Antibody Fv variants against the repressor ArsD

A binder at this site on ArsD, the bacterial arsenical resistance operon trans-acting repressor, must cover exposed nonpolar groups on a largely helical surface while accommodating nearby charges of both signs. All structures and outcomes here come from computation, so the comparisons reflect predicted interfaces and not measured affinities.

ArsD sequence: MTELTVFDPPQCCSTGVCGPSVDPKLSKLAADLDWVKKQGVSVIRYNLSQQPGAFVENATVKDILQRRGEDALPVFLVDGEVMSQGSYPDRQALAAWVGIKAESADTESAGGCGGNDQSPGSGCC

Starting Fv: VH: QVQLVQSGAEVKKPGASVKVSCKGSGYTFTKYNYHWVRQAPGQRLEWIGEINPKNGNTKYNQKFKGRVTLTVDISASTAYMELSSLRSEDTAVYYCARSTNNPSDYKPIDIWGQGTLVTVSS VL: DVVMTQSPLSLPVTPGEPASISCRSSQSLLLVPGINFLNWYLQKPGQSPQLLIYGASNRASGVPDRFSGSGSGTDFTLKISRVEAEDVGVYYCMQDFDSPRTFGQGTKVEIK

Predicted structure:
């Protein structure tokens, strides 16, 4: 099974977003990741402020952080291979990385918040 | 009452093997990785390796490569370390210990067993 | 391997006085600012080690406030603000940043 792993920056994820508002870019990503998960892809997310141990256990991510610091986050891996660093992909990029068709993607990301809604008043991640 | 209880002291001859057990109680066994650490007389603590009981993945200190095998028996909530081709310099107290395998925090080794003295003498 | 160097190796103290133990690593243990993979343990006489401090500065559950950790990168310090008789034993720093995990030599704290 294909596995997509996301290593997120520390942006107040333990408390959610430190403000009341949801960043639209993060909302869109959460929806796109939920869509990827619905296609049968295992999707796992870690946050640096919440799970620093996961960052150290992954030798690839640890090396990236040692070289570039937090500016390298977010880091996206598919089956352990780095797909991007320091930027947020759109749905088409995610689909290409995990081997599914972006054209078959519908408008679910426009209307939905993914299962990664860490914003019950928090919004962090 | 979270605890790790190890098997009793062992006396072995050079060239033999030893298998030390470590039974966890008071917590969910599979939520932790199990580490083995030894201390020879007058020497510093030395990490031997770790095992994740969920998937059986192991990491070994290269110093012990080929001589150590870590296993678990989930149904018995027990971790094992087997050390083969024993030498006199393997005489030490052997500790088991745990660290969370939950990705949500730091993962320090937090709880240690009481230690098992292994004596290797001719 | 990451080499951990403690000083002093022997620390006789008078009860009620502060104590300070230094630990240096041969490589940085810093992942990003504020996140260091350095732990402190106490092995009391006749006992197995117990966790005192993790992540350089976080006290483990049940550890008294008189214990504090500080430092970053390659230089770390454990402080005991007022030593008590029950604090005697050997103190170890330990890194869990790189494999294999490695320990310092130990610092024996004893009442004089």
């Amino acid at each position: 099974m294909t596995e997509l792993t996301v290593f997120d920056p520390p942006q107040c994820c333990s408390t959610g977003v430190c403000g009341p508002s949801v960043d639209p870019k993060l909302s869109k990503l959460a929806a796109d990741l939920d869509w990827v998960k619905k296609q049968g892809v295992s999707v796992i997310r870690y946050n640096l402020s919440q799970q620093p141990g996961a960052f150290v256990e992954n030798a690839t991510v640890k090396d990236i952080l040692q070289r570039r610091g937090e500016d390298a986050l977010p880091v996206f891996l598919v089956d352990g291979e780095v797909m991007s660093q320091g930027s947020y992909p759109d749905r088409q990029a995610l689909a290409a990385w995990v081997g599914i068709k972006a054209e078959s993607a519908d408008t679910e990301s426009a209307g939905g918040c993914g299962g990664n809604d860490q914003s019950p008043g928090s919004g962090c991640c | 009452q979270v605890q790790l209880v190890q098997s009793g002291a062992e006396v072995k001859k050079p060239g033999a093997s030893v298998k030390v057990s470590c039974k966890g109680s008071g917590y969910t066994f599979t939520k932790y990785n199990y580490h083995w650490v030894r201390q020879a007389p007058g020497q510093r603590l030395e990490w031997i390796g770790e095992i994740n009981p969920k998937n059986g993945n192991t990491k070994y200190n290269q110093k012990f490569k080929g001589r150590v095998t870590l296993t678990v028996d989930i149904s018995a909530s027990t971790a094992y370390m087997e050390l083969s081709s024993l030498r006199s310099e393997d005489t030490a107290v052997y500790y088991c210990a745990r660290s969370t395998n939950n990705p949500s925090d730091y993962k320090p080794i937090d709880i240690w067993g009481q230690g098992t003295l292994v004596t290797v003498s001719s | 391997d990451v080499v951990m160097t403690q000083s002093p190796l022997s620390l006789p103290v008078t009860p009620g006085e502060p104590a300070s133990i230094s630990c240096r690593s041969s490589q940085s243990l810093l992942l990003v600012p504020g996140i260091n993979f350095l732990n402190w343990y106490l092995q009391k006489p006749g006992q197995s080690p117990q966790l005192l401090i993790y992540g350089a500065s976080n006290r483990a559950s049940g550890v008294p406030d008189r214990f504090s950790g500080s430092g970053s990168g390659t230089d770390f310090t454990l402080k005991i603000s007022r030593v008590e008789a029950e604090d005697v034993g050997v103190y170890y720093c330990m890194q869990d940043f790189d494999s294999p995990r490695t320990f310092g030599q130990g610092t024996k704290v004893e009442i004089k």

Numbering is sequential along each chain. Antibody residues are marked VH or VL, and unmarked residues belong to ArsD. In the starting model, VL Leu31, VL Val32, VL Ile35, VL Phe37 and VL Phe97 cover a patch around Leu48, Pro52, Val56 and Leu65. The third VH binding loop reaches from Tyr46 to Glu57, and salt bridges join VH Lys107 to Glu57 and VL Asp98 to Lys62. Each mutant is compared with its parent, the best design up to that point.

Changing VL phenylalanine 97 to leucine is predicted to weaken binding. The parent's ring rests against Val56, Lys62 and Gln66, and the residue has a backbone hydrogen bond with Lys62. Leucine may cover too little of this surface, although the mutant cannot be placed reliably enough to tell. Phenylalanine stays.

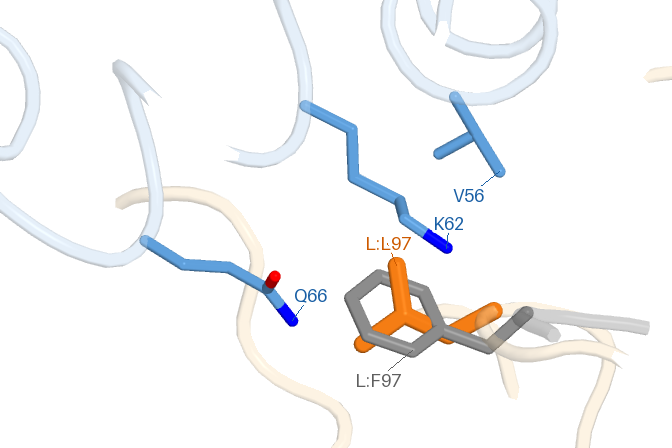
VL phenylalanine 97 to leucine near Val56, Lys62 and Gln66, with the old side chain gray, the new one orange and ArsD residues blue. Each close-up shows one of several predicted models, with close polar atoms joined by dashes; the text counts only contacts that most of the models share.

With VL phenylalanine 37 to serine, the Fv is far less likely to bind, by the model. The original ring lies across Pro52, Gly53 and Val56, where glycine's lack of a side chain allows a close approach. The mutant's binding geometry is uncertain, but a small polar residue would plausibly leave this patch bare.

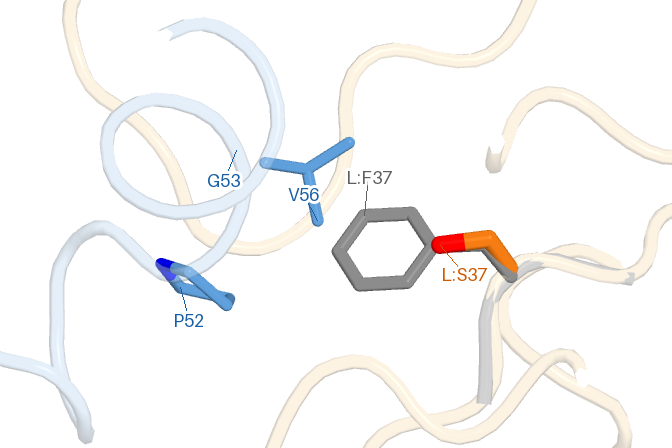
VL phenylalanine 37 to serine, overlaid on the parent's pose beside Pro52, Gly53 and Val56.

VL phenylalanine 37 to methionine also underperforms greatly in silico. No dependable complex emerges, even though methionine is sizeable and nonpolar. This suggests that the surface around Gly53 needs the shape of the ring as well as its hydrophobicity. The starting design remains the parent.

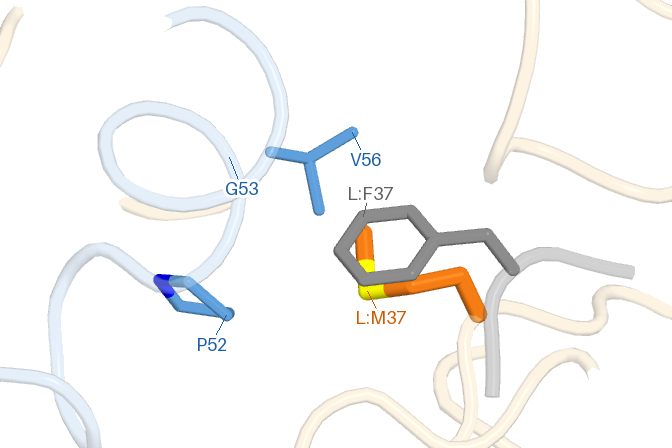
VL phenylalanine 37 to methionine, with Pro52, Gly53 and Val56.

The substitution of VH proline 103 to aspartate is expected to help. Both residues lie against Tyr46, and the differences appear elsewhere: VH Asp105 gains a main-chain hydrogen bond with Gly53, while VL Leu31 loses touch with Val56. Releasing proline's constraint may let the VH loop settle more comfortably against the helix. This mutant becomes the parent.

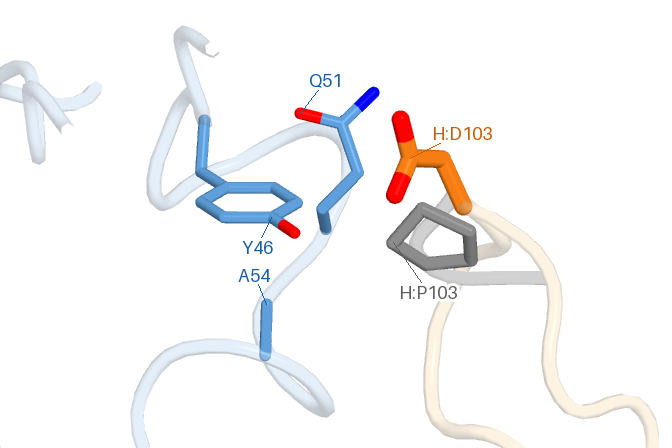
VH proline 103 to aspartate, with Tyr46, Gln51 and Ala54.

The modelled interaction gets much weaker on changing VL isoleucine 35 to leucine, and the substitution is dropped. Isoleucine fits against Leu48 and Pro52, whereas the mutant has no trustworthy placement. Because the side chains are isomers, the likely issue is shape, with branching next to the backbone suiting this spot.

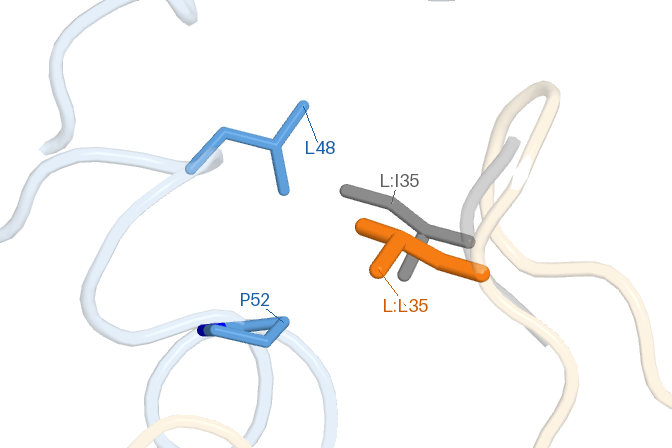
VL isoleucine 35 to leucine beside Leu48 and Pro52.

Combining VH lysine 107 to asparagine with VL phenylalanine 37 to tyrosine is expected to hurt severely. In the parent, the lysine touches Gly53 and pairs with Glu57, a salt bridge that neutral asparagine cannot make. Tyrosine keeps the ring but brings a hydroxyl toward a nonpolar patch. Without a reliable structure or separate mutants, either could be responsible, and neither is kept.

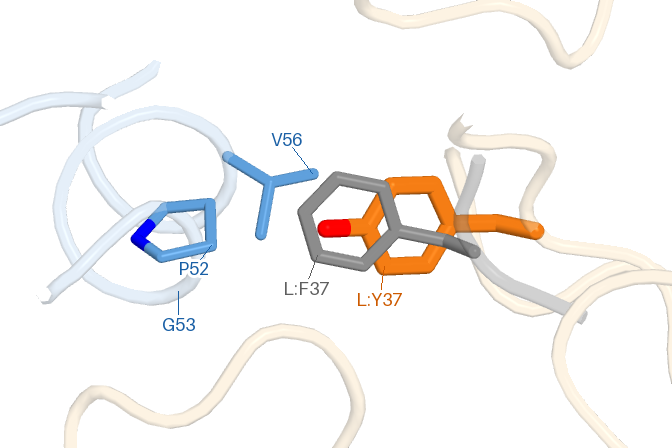
VL phenylalanine 37 to tyrosine, with Pro52, Gly53 and Val56.

VL leucine 31 to lysine is predicted to weaken binding sharply and is set aside. Leucine contacts Lys62 and Leu65 in the parent. The mutant's arrangement is unresolved, but a positive charge would probably be unwelcome between another lysine and a hydrophobic side chain.

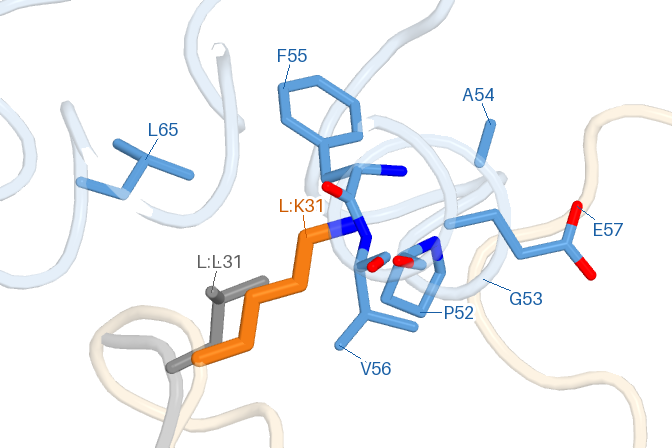
VL leucine 31 to lysine, overlaid on the parent's pose, with ArsD residues including Phe55, Val56 and Leu65.

A mutant carrying VH aspartate 105 to asparagine and VL phenylalanine 37 to histidine underperforms by a wide margin in silico, leaving the parent unchanged. The aspartate bonds to Gly53 through its backbone, which asparagine could also do, while histidine offers Pro52 and Val56 a smaller, more polar ring. Earlier results cast suspicion on histidine, but the substitutions are not separated and the complex is poorly defined.

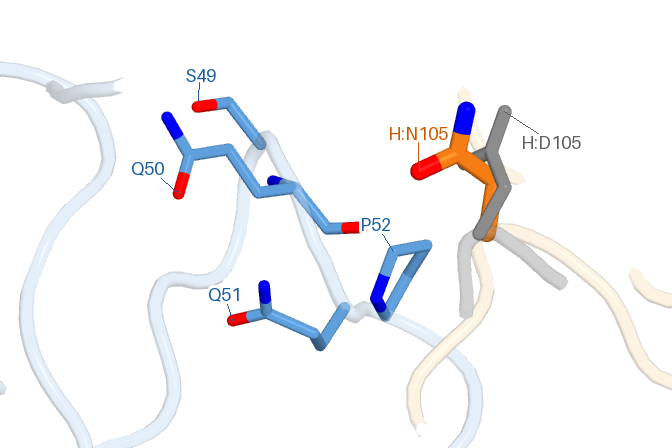
VH aspartate 105 to asparagine, with Ser49, Gln50, Gln51 and Pro52.

With VH asparagine 102 to proline, the modelled interaction gets stronger. Asparagine has no persistent contact with ArsD, whereas proline sits against Glu57 and makes a main-chain hydrogen bond with Ala54. Its ring may hold the loop so that its carbonyl can accept that bond. VH Lys59 also gains a salt bridge to Glu57, although VH Glu50 now brings a like charge close by. The proline is carried forward.

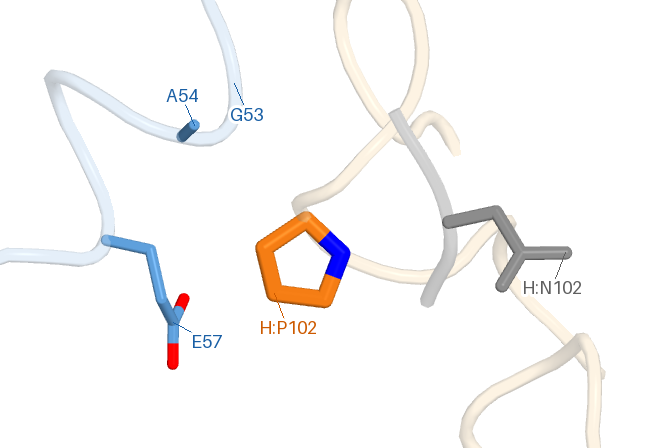
VH asparagine 102 to proline near Gly53, Ala54 and Glu57, with the earlier binder overlaid on the mutant's pose.

Together, VL leucine 31 to isoleucine and VL proline 33 to tyrosine make the Fv less likely to bind, by the model. Isoleucine keeps Leu65 and trades Lys62 for Val56. Where proline only grazes Glu70, tyrosine reaches Pro9, Pro10, Leu48, Glu70 and Leu73, with a backbone hydrogen bond to Glu70. VH Tyr106 and VL Val32 also gain contacts. However, VH Asp105 loses its bond to Gly53, and VH Lys107 loses both Gly53 and its salt bridge to Glu57. These losses may outweigh the broader coverage, and the pair is not retained.

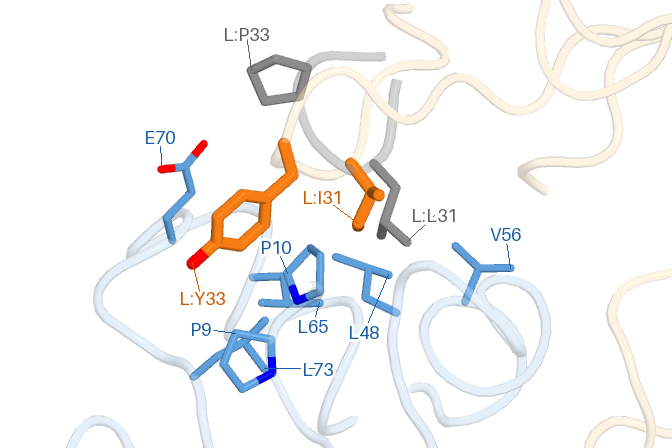
VL leucine 31 to isoleucine and VL proline 33 to tyrosine, with Pro9, Pro10, Leu48, Val56, Leu65, Glu70 and Leu73.

Pairing VH proline 102 to valine with VH aspartate 105 to glutamate is predicted to weaken binding greatly. Valine gives up proline's contacts with Ala54 and Glu57, while glutamate preserves the main-chain bond to Gly53 and adds contact with Pro52. The contacts point toward the missing proline, though a cost from glutamate cannot be excluded. The parent stands.

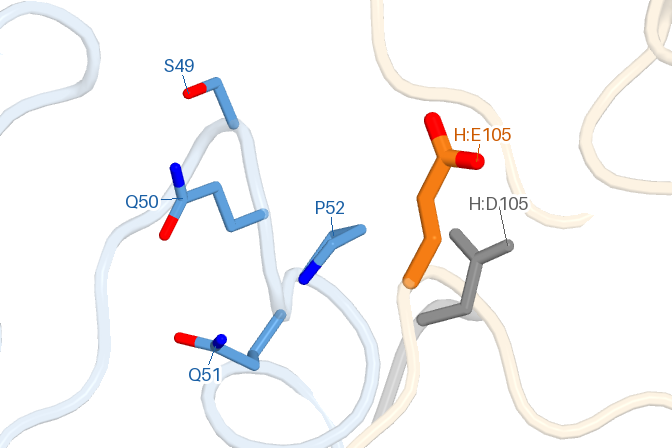
VH aspartate 105 to glutamate, with Ser49, Gln50, Gln51 and Pro52.

Shortening VL isoleucine 35 to valine is expected to hurt. Valine still meets Pro52 but no longer reaches Leu48. The penalty is milder than with leucine, consistent with both branching and length mattering here, and isoleucine stays.

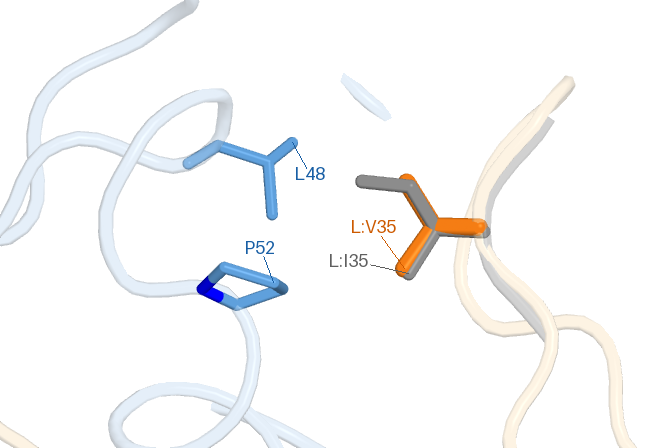
VL isoleucine 35 to valine beside Leu48 and Pro52.

The mutant with VL leucine 30 to glutamine and VL arginine 101 to tyrosine outperforms the parent in silico. Neither residue at VL position 30 engages ArsD steadily. Arginine only brushes Glu57 despite their opposite charges, whereas tyrosine forms a hydrogen bond to it. Meanwhile, VH Lys107 loses contact with Gly53. The new bond is a plausible explanation, but glutamine could contribute indirectly. Both substitutions pass into the parent.

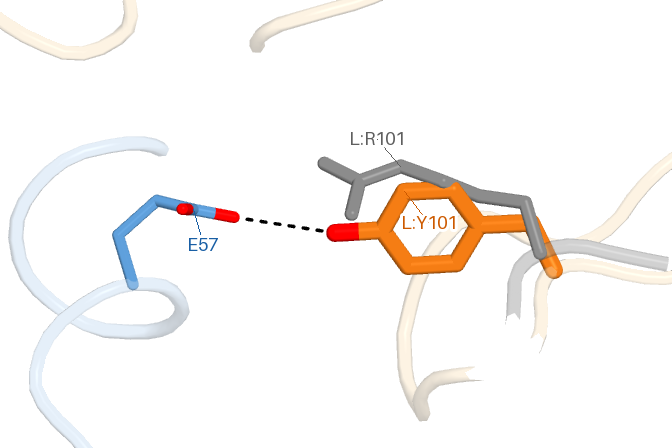
VL arginine 101 to tyrosine beside Glu57.

On returning VH proline 102 to asparagine, the modelled interaction gets weaker. This position's contacts with Gly53, Ala54 and Glu57 disappear. So do the links from VH Lys59 and VL Tyr101 to Glu57, and from VH Lys107 to Val56. Proline therefore appears to organize the surrounding interface, and it is retained.

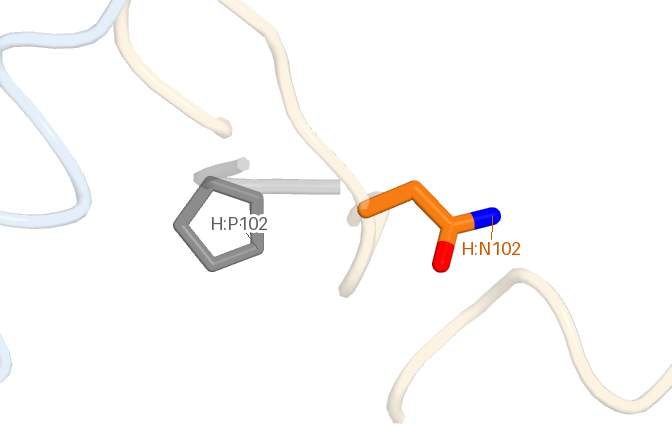
VH proline 102 to asparagine, with the earlier binder overlaid on the mutant's pose and no ArsD residue near enough to draw.

Changing VL leucine 31 to tyrosine along with VL aspartate 98 to arginine leaves the Fv much less likely to bind, by the model. Both original residues engage Lys62, the leucine by packing and the aspartate through a salt bridge. Arginine would replace attraction with repulsion, and tyrosine may crowd the space beside Leu65. No credible placement is available to distinguish these explanations, and neither substitution is kept.

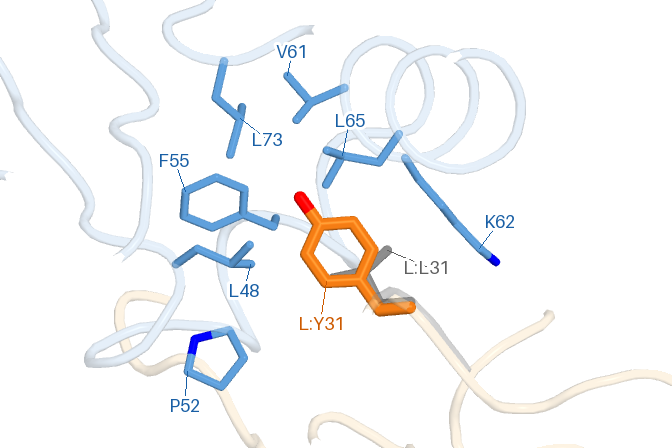
VL leucine 31 to tyrosine, overlaid on the parent's pose, with ArsD residues including Phe55, Lys62 and Leu65.

The best design carries VH asparagine 102 to proline, VH proline 103 to aspartate, VL leucine 30 to glutamine and VL arginine 101 to tyrosine. It far outperforms the starting Fv in silico, and its interface is predicted with confidence.

Its sequence: VH: QVQLVQSGAEVKKPGASVKVSCKGSGYTFTKYNYHWVRQAPGQRLEWIGEINPKNGNTKYNQKFKGRVTLTVDISASTAYMELSSLRSEDTAVYYCARSTNPDSDYKPIDIWGQGTLVTVSS VL: DVVMTQSPLSLPVTPGEPASISCRSSQSLQLVPGINFLNWYLQKPGQSPQLLIYGASNRASGVPDRFSGSGSGTDFTLKISRVEAEDVGVYYCMQDFDSPYTFGQGTKVEIK

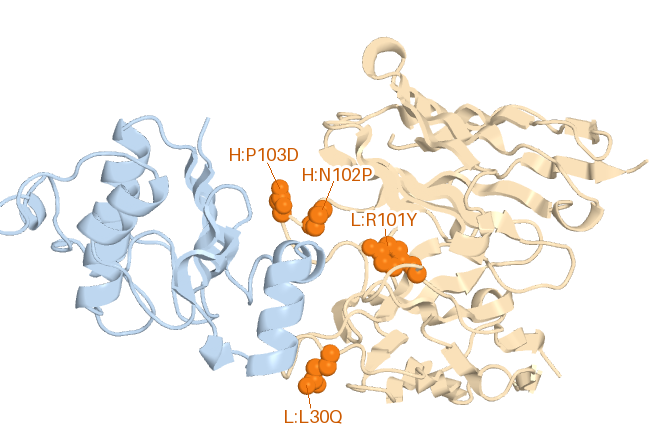
The final complex, with ArsD pale blue, the Fv pale orange and side chains that differ from the start as orange spheres.

Against this site, the predictions favor closely fitted nonpolar side chains from VL: phenylalanine at VL 37 over Pro52, Gly53 and Val56, isoleucine at VL 35 spanning Leu48 and Pro52, leucine at VL 31 beside Leu65, and phenylalanine at VL 97 against Val56, Lys62 and Gln66. In VH, they favor proline at 102, whose backbone bonds to Ala54, followed by aspartate at 103, which hydrogen bonds to Tyr46 in the final model. The preferred design also gives the target's charges partners, with VH Lys59, VH Lys107 and VL Tyr101 around Glu57 and VL Asp98 at Lys62, although these assignments rest on modelled contacts and paired substitutions. The predictions disfavor small, flexible or polar replacements at VL 37, altered branching or length at VL 35, positive charge near Lys62, and added peripheral contact that comes at the expense of the bonds to Gly53 and Glu57.